Designing a minibinder for the thioesterase FadM

This site on FadM, a bacterial acyl-CoA thioesterase, posed a mixed chemical problem. A binder had to satisfy the backbone hydrogen-bonding groups along a β-strand, cover the hydrophobic side chains beside it, and accommodate both acidic and basic residues nearby.

Target sequence: MARVEIPLPDTFLFETALDIRVGDINYGGHMGNDAILTLAQEARIRFLRQSGYTEMDVDGVGIIMADAAIRYIAEARHGDRLRFRIGIGDLSRCGLELIYQATDDRTGKEVARLKTGIVFFDYGHRKVVPIPESFAARFCR

Starting design, an 80-residue minibinder: GYYSIVIRFDLGILEAIFDVLDEVDDDDDDDDVFERVEEALIAHLDGGDEKMSEDEKRLYIAFARQLLRQYRAAARRLRR

In silico complex, binder last:
């Protein structure tokens, strides 16, 4: 499989720091592969919260993740603290890419990058809908 | 070390998940629903042409779990 490219956005819109907990650690004492998705979800929830949104409610519609790409760059261990920075990648009528960069908060060393494909979803009608205007005006110009 | 993983929730995966969701009530216990969805998802992934690693399966399950929490919470909110 070819190496996944995840270009960073020109501008990050949000950052937060997260501690690596014992539940994030695999057998070898390092952060497990699935733990990075969980940490990214927490960072995303915080990003949305600063604008009064939740993953279930962005002006009356929700967010569904349609795909993800993850590039693991360096190991992280229990006791490490990761800084997640979030920006926006490619846009479509009904969705966008969120780009995440995780670095060691103490050393600045890059640990991982993620890209999650996000679509907006009307749970009542079970259909994908356009990006809400308030979200687009705030983050997508 | 260093490596890359890509996962996608294609139509087959979404259909497997929604097939379970159509069979359950909004009031059913979330853990029971998650278990049934995980079983259906793993069965779908194992039935594919390509061998999938346990790490890849874990990532698909983690994504499915995030989706399910969102969908179930939204369904309950709309029902009120």
């Amino acid at each position: 499989m070819a190496r996944v490219e995840i270009p960073l956005p020109d501008t990050f819109l949000f950052e937060t720091a997260l501690d690596i907990r014992v539940g994030d650690i695999n057998y070898g004492g390092h952060m497990g592969n699935d733990a990075i998705l969980t940490l990214a979800q927490e960072a995303r929830i915080r990003f949305l919260r600063q604008s009064g949104y939740t993953e279930m409610d962005v002006d009356g519609v929700g967010i569904i993740m349609a795909d993800a790409a993850i590039r693991y760059i360096a190991e992280a261990r229990h006791g490490d603290r990761l800084r997640f920075r979030i920006g926006i990648g490619d846009l479509s009528r009904c969705g966008l890419e969120l780009i995440y960069q995780a670095t060691d908060d103490r050393t600045g060393k890059e640990v991982a990058r993620l890209k999650t494909g996000i679509v907006f979803f009307d749970y009542g009608h079970r259909k994908v809908v356009p990006i809400p205007e308030s979200f687009a005006a705030r983050f997508c110009r | 070390g260093y490596y890359s993983i890509v996962i996608r929730f294609d139509l087959g995966i979404l259909e497997a998940i929604f097939d379970v969701l159509d069979e359950v009530d909004d009031d059913d216990d979330d853990d029971d629903v998650f278990e049934r969805v995980e079983e259906a998802l793993i069965a779908h992934l194992d039935g594919g042409d390509e061998k999938m690693s346990e790490d890849e399966k874990r990532l698909y399950i983690a994504f499915a779990r995030q989706l399910l929490r969102q969908y179930r919470a939204a369904a309950r909110r709309l029902r009120r």

Every structure and every judgment about binding here came from prediction, with nothing measured.

In the starting design, the binder's first strand and the loop before it paired with the backbone of target A66, A68, I70 and Y72. Its third helix lay across target residues including L37, Q41, M65 and Y123, while D22 in its first helix formed a salt bridge with target R126. This design served as the initial running best.

1. Y2L+F9W left the modelled interaction about as strong as before. In the binder's opening loop, Y2 had touched target I73 and A74 and hydrogen-bonded to the I73 backbone; leucine instead lay against target Y72 and paired with its backbone. In the binder's strand, W9 kept the backbone bond to target A66, added packing there and bonded to the backbone of target M65. Binder Q70 also gained a hydrogen bond to target Y123. These rearrangements brought no net benefit, and neither substitution was kept.

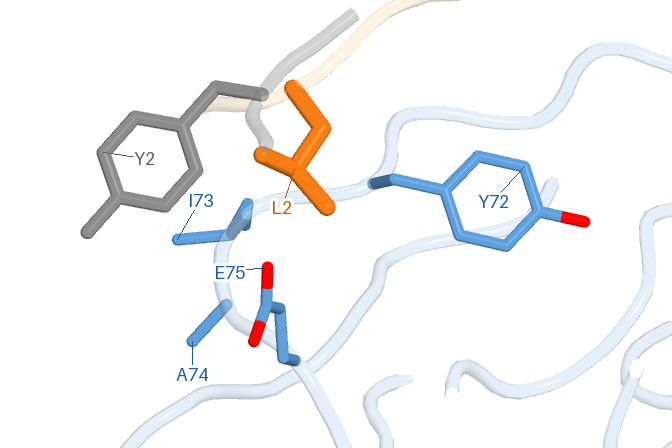
Binder Y2L is shown near target Y72, I73 and A74, with the old side chain gray, the new one orange and target residues blue. Only one of the repeated predictions is pictured each time, with dashes for its possible hydrogen bonds; the description keeps to bonds found in a majority of the models.

2. With F9M+F63Y, the modelled interaction got stronger. In the binder's third helix, F63 had contacted only target M65, whereas tyrosine also reached L37, A66 and A68 and hydrogen-bonded to the A66 backbone. Binder M9 rested against target A66, and its backbone bond moved from that residue to D67. Tyrosine plausibly suited this spot because its ring could cover nonpolar side chains while its hydroxyl met the strand backbone, although neither substitution was tested alone. Both were carried forward in the new running best.

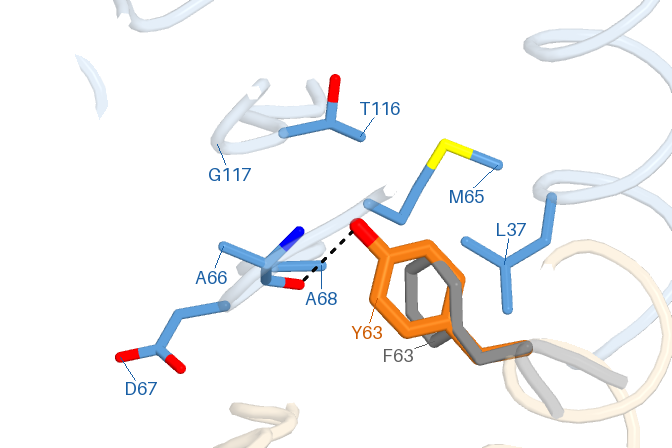
Binder F63Y is shown with target L37, M65, A66, D67 and A68.

3. L59N weakened the modelled interaction. From the binder's third helix, leucine had nestled among target N33, D34, L37 and I70. Asparagine made only a hydrogen bond to N33, and binder Q66 lost its bond to target R44. A small polar amide was probably a poor replacement for leucine's hydrophobic cover over L37 and I70. Leucine stayed.

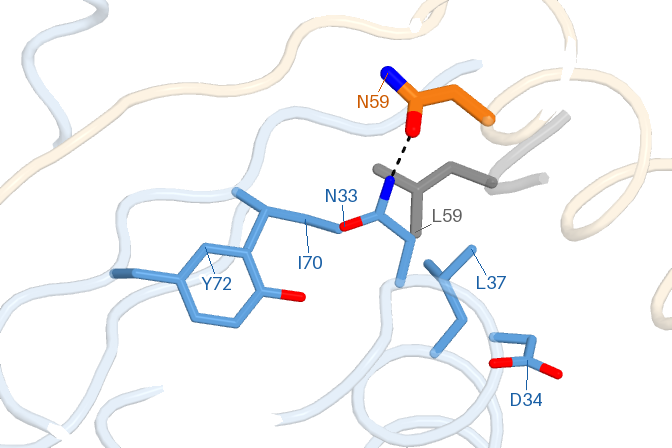
Binder L59N is shown among target N33, D34, L37 and I70.

4. S4K+D22R made the modelled interaction much weaker. The binder's strand residue S4 had touched target V4, and binder D22 had paired with target R126. The variant could not be placed reliably, so its contacts were unknown. Putting a positive charge opposite R126 may have turned attraction into repulsion, but the lysine could also have contributed. The pair was discarded.

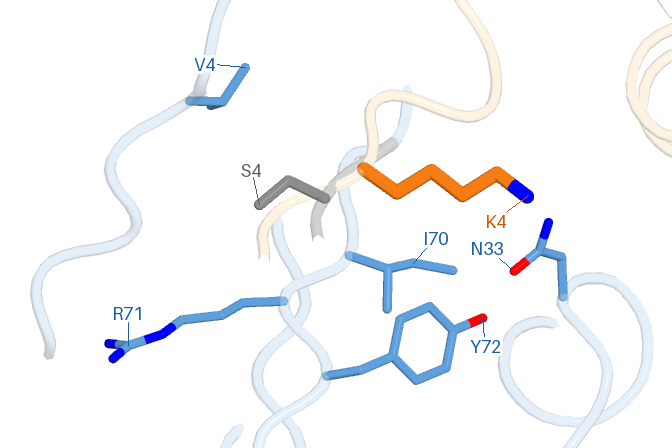
Binder S4K is shown near target V4, I70, R71 and Y72.

5. The modelled interaction got weaker with S4R+F18E. Binder R4 still touched target V4, as serine had. In the binder's first helix, however, F18 had lain against target R126, which glutamate only grazed despite its complementary charge. Binder I7 lost its packing with target A68, binder Q66 lost its bond to target R44, and binder Q70 exchanged its bond to target E55 for bonds to Y123 and the I63 backbone. Losing the aromatic surface may have mattered, though the two substitutions' effects could not be separated. Neither was kept.

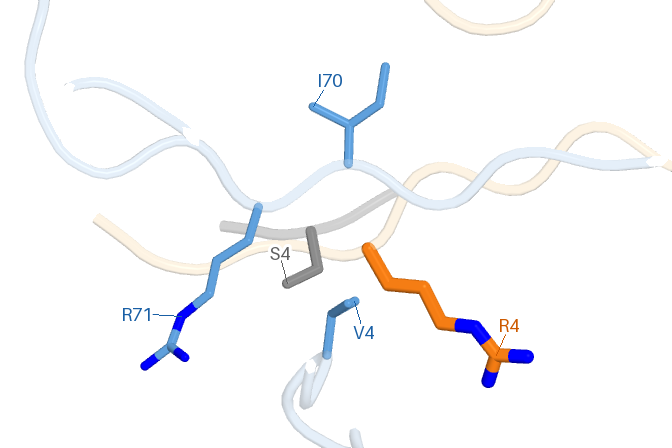
Binder S4R is shown beside target V4, I70 and R71.

6. I7T weakened the modelled interaction sharply. This residue of the binder's strand had both paired with the backbone of target A68 and packed against it; with threonine, no dependable binding arrangement emerged. Threonine retained the branched shape that suits strands, which suggested that isoleucine's larger, wholly nonpolar side chain was what mattered. The running best kept I7.

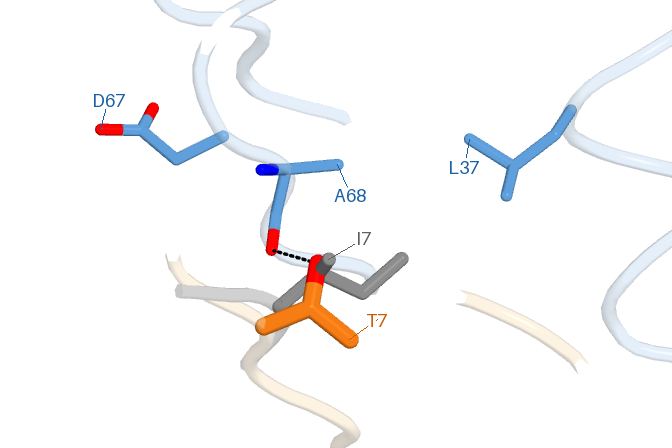
Binder I7T is shown with target L37, D67 and A68.

7. I5K gave a weaker modelled interaction. Like isoleucine, lysine in this position of the binder's strand paired with the backbone of target I70 and lay against target Y72, so the contacts did not explain the decline. A flexible, charged side chain may have supported the strand less well. The substitution was dropped.

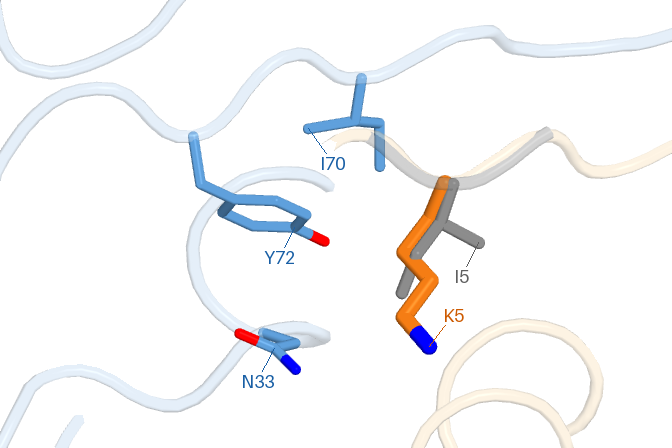
Binder I5K is shown near target N33, I70 and Y72.

8. After Q66L, the modelled interaction was essentially unchanged. In the binder's third helix, glutamine had touched target Q41 and M65 and hydrogen-bonded to R44 and the L37 backbone. Leucine retained only the Q41 contact. Elsewhere, binder F18 and L67 met target Y123 as binder A74 left it, and binder D55 bonded to target N33. These gains may have offset the losses, or glutamine's bonds may have been worth little. The running best stood.

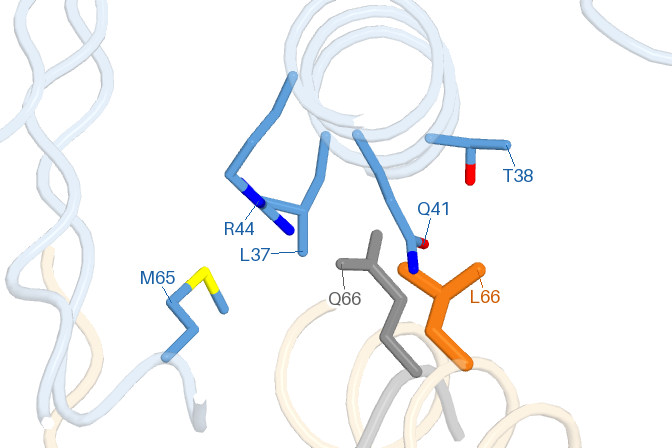
Binder Q66L is shown among target L37, Q41, R44 and M65.

9. I7N produced a much weaker modelled interaction. Where isoleucine had held the binder's strand against target A68, the prediction for asparagine was too uncertain to assign contacts. Asparagine's polarity and low preference for strands were both plausible causes. Together with I7T, this pointed to a need for hydrophobic bulk here, and isoleucine remained.

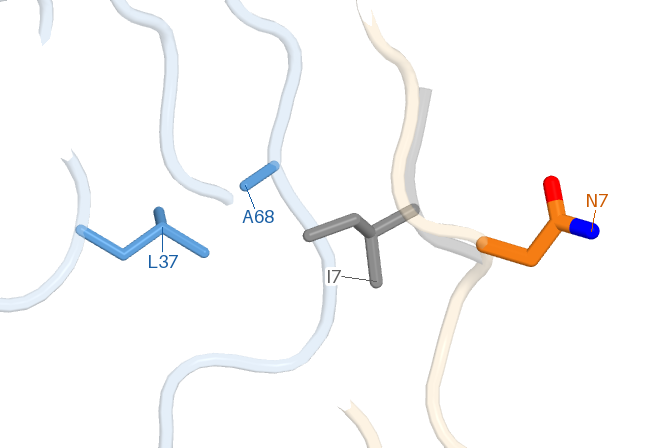
Binder I7N is shown beside target L37 and A68.

10. With F18S+A74R, the modelled interaction became weaker. In the binder's third helix, R74 touched target Y123 as alanine had. In its first helix, F18's contact with target R126 gave way to a serine with no lasting partner, and the salt bridge from binder D22 to R126 disappeared. The large ring may have helped position that arginine, although the added charge at binder position 74 could also have hurt. Both substitutions were set aside.

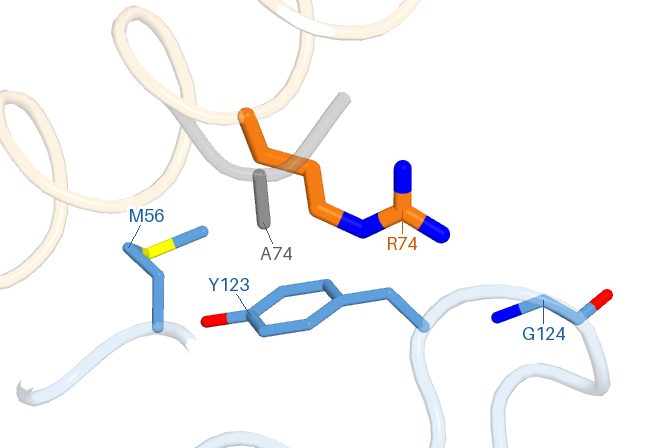
Binder A74R is shown near target M56, Y123 and G124.

11. L59N+A74M greatly weakened the modelled interaction. Both substitutions lay in the binder's third helix, where L59 had covered the patch around target L37 and I70, and binder A74 had met target Y123. No trustworthy placement was found for the variant. The decline exceeded that for L59N alone, suggesting that methionine added a penalty in this combination, perhaps through crowding. The running best was retained.

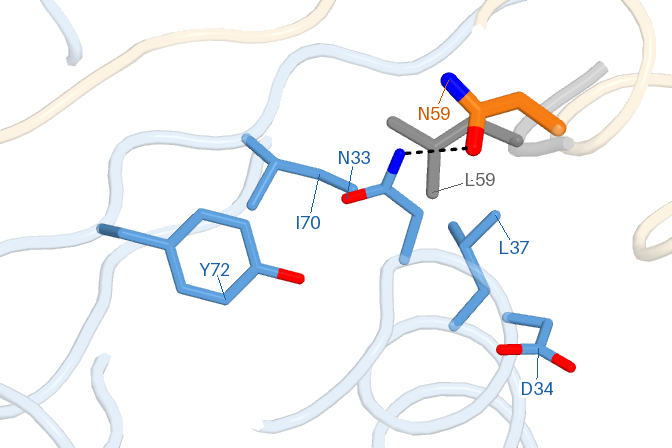
Binder L59N is shown with target N33, D34, L37, I70 and Y72.

12. R58S made no appreciable difference to the modelled interaction. Arginine in the binder's third helix had rested on target D34, while serine only brushed N33 and D34. Binder D55 gained a hydrogen bond to target N33, and binder Q70 switched from target E55 to Y123 and the I63 backbone. The arginine therefore seemed dispensable despite its acidic neighbour, but serine offered no advantage and was not adopted.

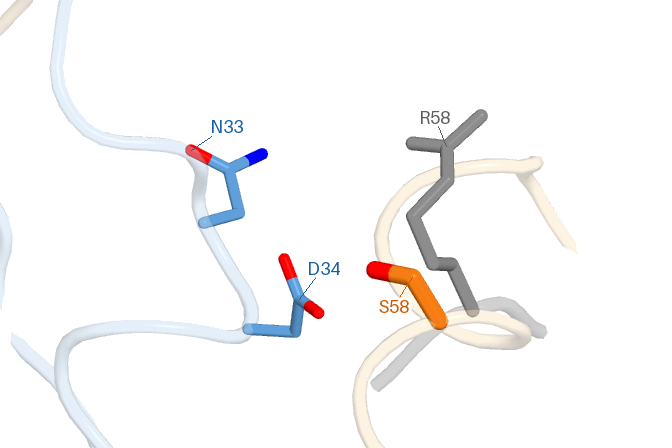
Binder R58S is shown beside target N33 and D34.

13. S4L+L59W left the modelled interaction weaker. Binder S4 had contacted target V4, and binder L59 had fitted against target N33, D34, L37 and I70, but neither replacement could be located with confidence. Tryptophan may have been too bulky for the space that leucine filled, although the accompanying strand substitution left this uncertain. Neither was carried forward.

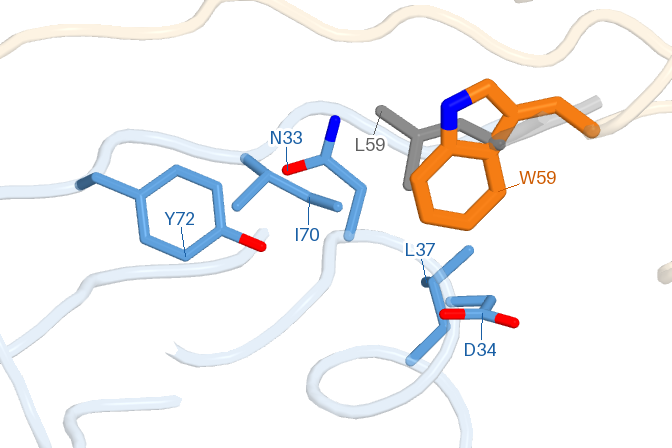
Binder L59W is shown among target N33, D34, L37 and I70.

14. For I7T+L78I, the modelled interaction was far weaker. Binder I7 had packed against target A68, and L78, late in the binder's third helix, against target Y123. The variant had no reliable bound arrangement. Since I7T alone had behaved similarly, it was probably enough to explain the result, and little could be learned about L78I. The pair was rejected.

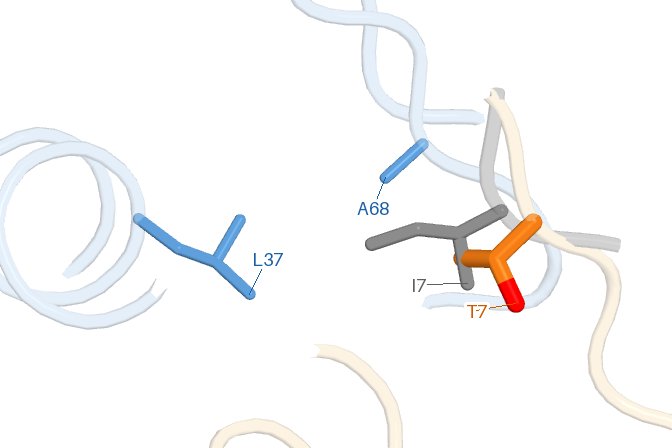
Binder I7T is shown near target L37 and A68.

15. Y3E kept the modelled interaction at about the same strength. In the binder's opening loop, glutamate lost tyrosine's packing against target Y72 but preserved the backbone hydrogen bond to it. Binder Y71 also gained contact with target R126. The backbone pairing seemed to matter more at this loop position than the aromatic ring. The running best did not change.

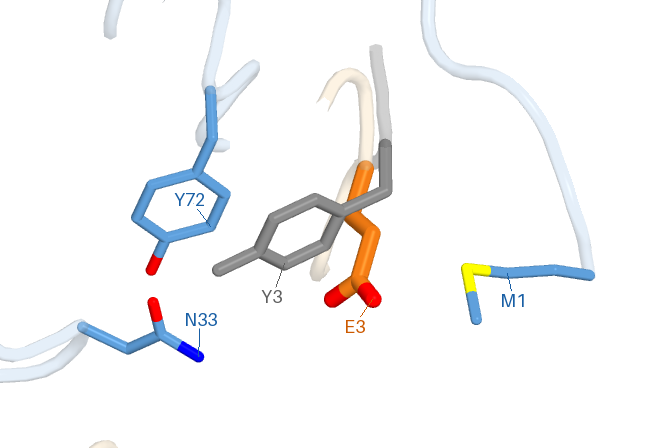
Binder Y3E is shown with target M1, N33 and Y72.

16. Q66H made the modelled interaction much stronger. In the binder's third helix, glutamine had hydrogen-bonded to target R44 and the L37 backbone and touched Q41 and M65. Histidine kept Q41, reached I45 and E55, and hydrogen-bonded to E55. Binder L14 and Y63 gained packing against target I64, as did binder F18 against target Y123, while binder Q70 let go of target E55 and binder Y71 lost its bond to target R126. Histidine's flat, polar ring probably combined packing and hydrogen bonding in a way that neither glutamine nor leucine could. This variant became the running best.

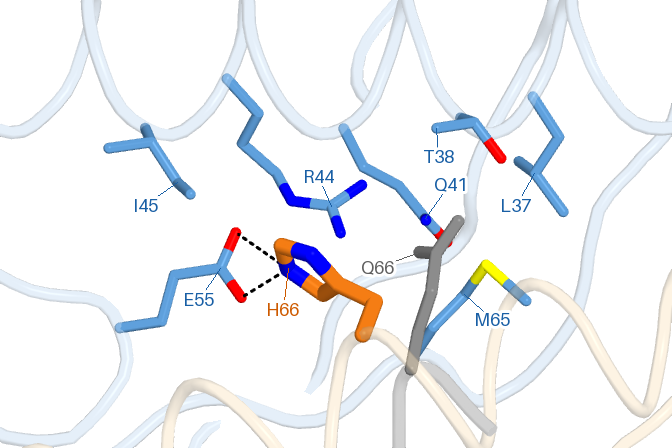
Binder Q66H is shown among target L37, Q41, R44, I45 and E55.

The best design overall carried F9M+F63Y+Q66H. Its modelled interaction was much stronger than the starting design's, and its interface was predicted with confidence.

Final sequence: GYYSIVIRMDLGILEAIFDVLDEVDDDDDDDDVFERVEEALIAHLDGGDEKMSEDEKRLYIAYARHLLRQYRAAARRLRR

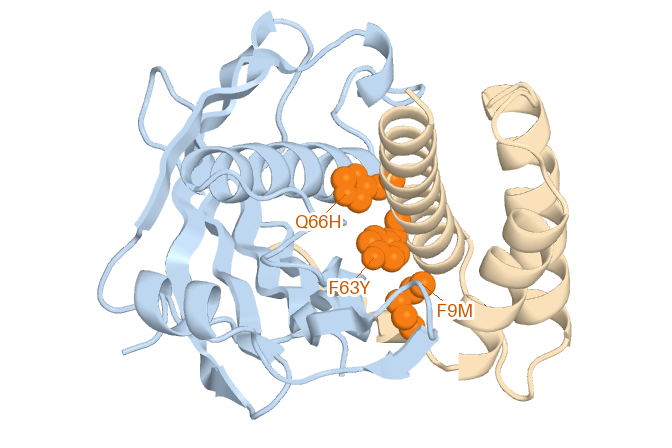
The whole final complex is shown with the target pale blue, the binder pale orange and the side chains changed by F9M+F63Y+Q66H as orange spheres.

For this target, the predictions favored a binder strand paired with the backbone from target A66 to Y72, with isoleucine at binder position 5 and especially at position 7. Along the third helix, they favored leucine at position 59 against target L37 and I70, and histidine at position 66 to pack near target Q41 and I45 and bond to E55. Binder M9 and Y63 were favored as a pair, providing nonpolar surface around target M65 and a tyrosine hydrogen bond to the target backbone, at M65 in the final model. Evidence from paired substitutions also supported keeping aromatic F18 and acidic D22 on the binder near target R126, and a small side chain at binder position 74.

Binder positions 2, 3 and 58 tolerated the replacements tried without predicted gain. The predictions most clearly disfavored polar or charged side chains at binder positions 5, 7 and 59. With less certainty, because other substitutions came with them, they also argued against replacing binder S4, removing the ring at 18, reversing the charge at 22, or adding bulk at 59 or 74.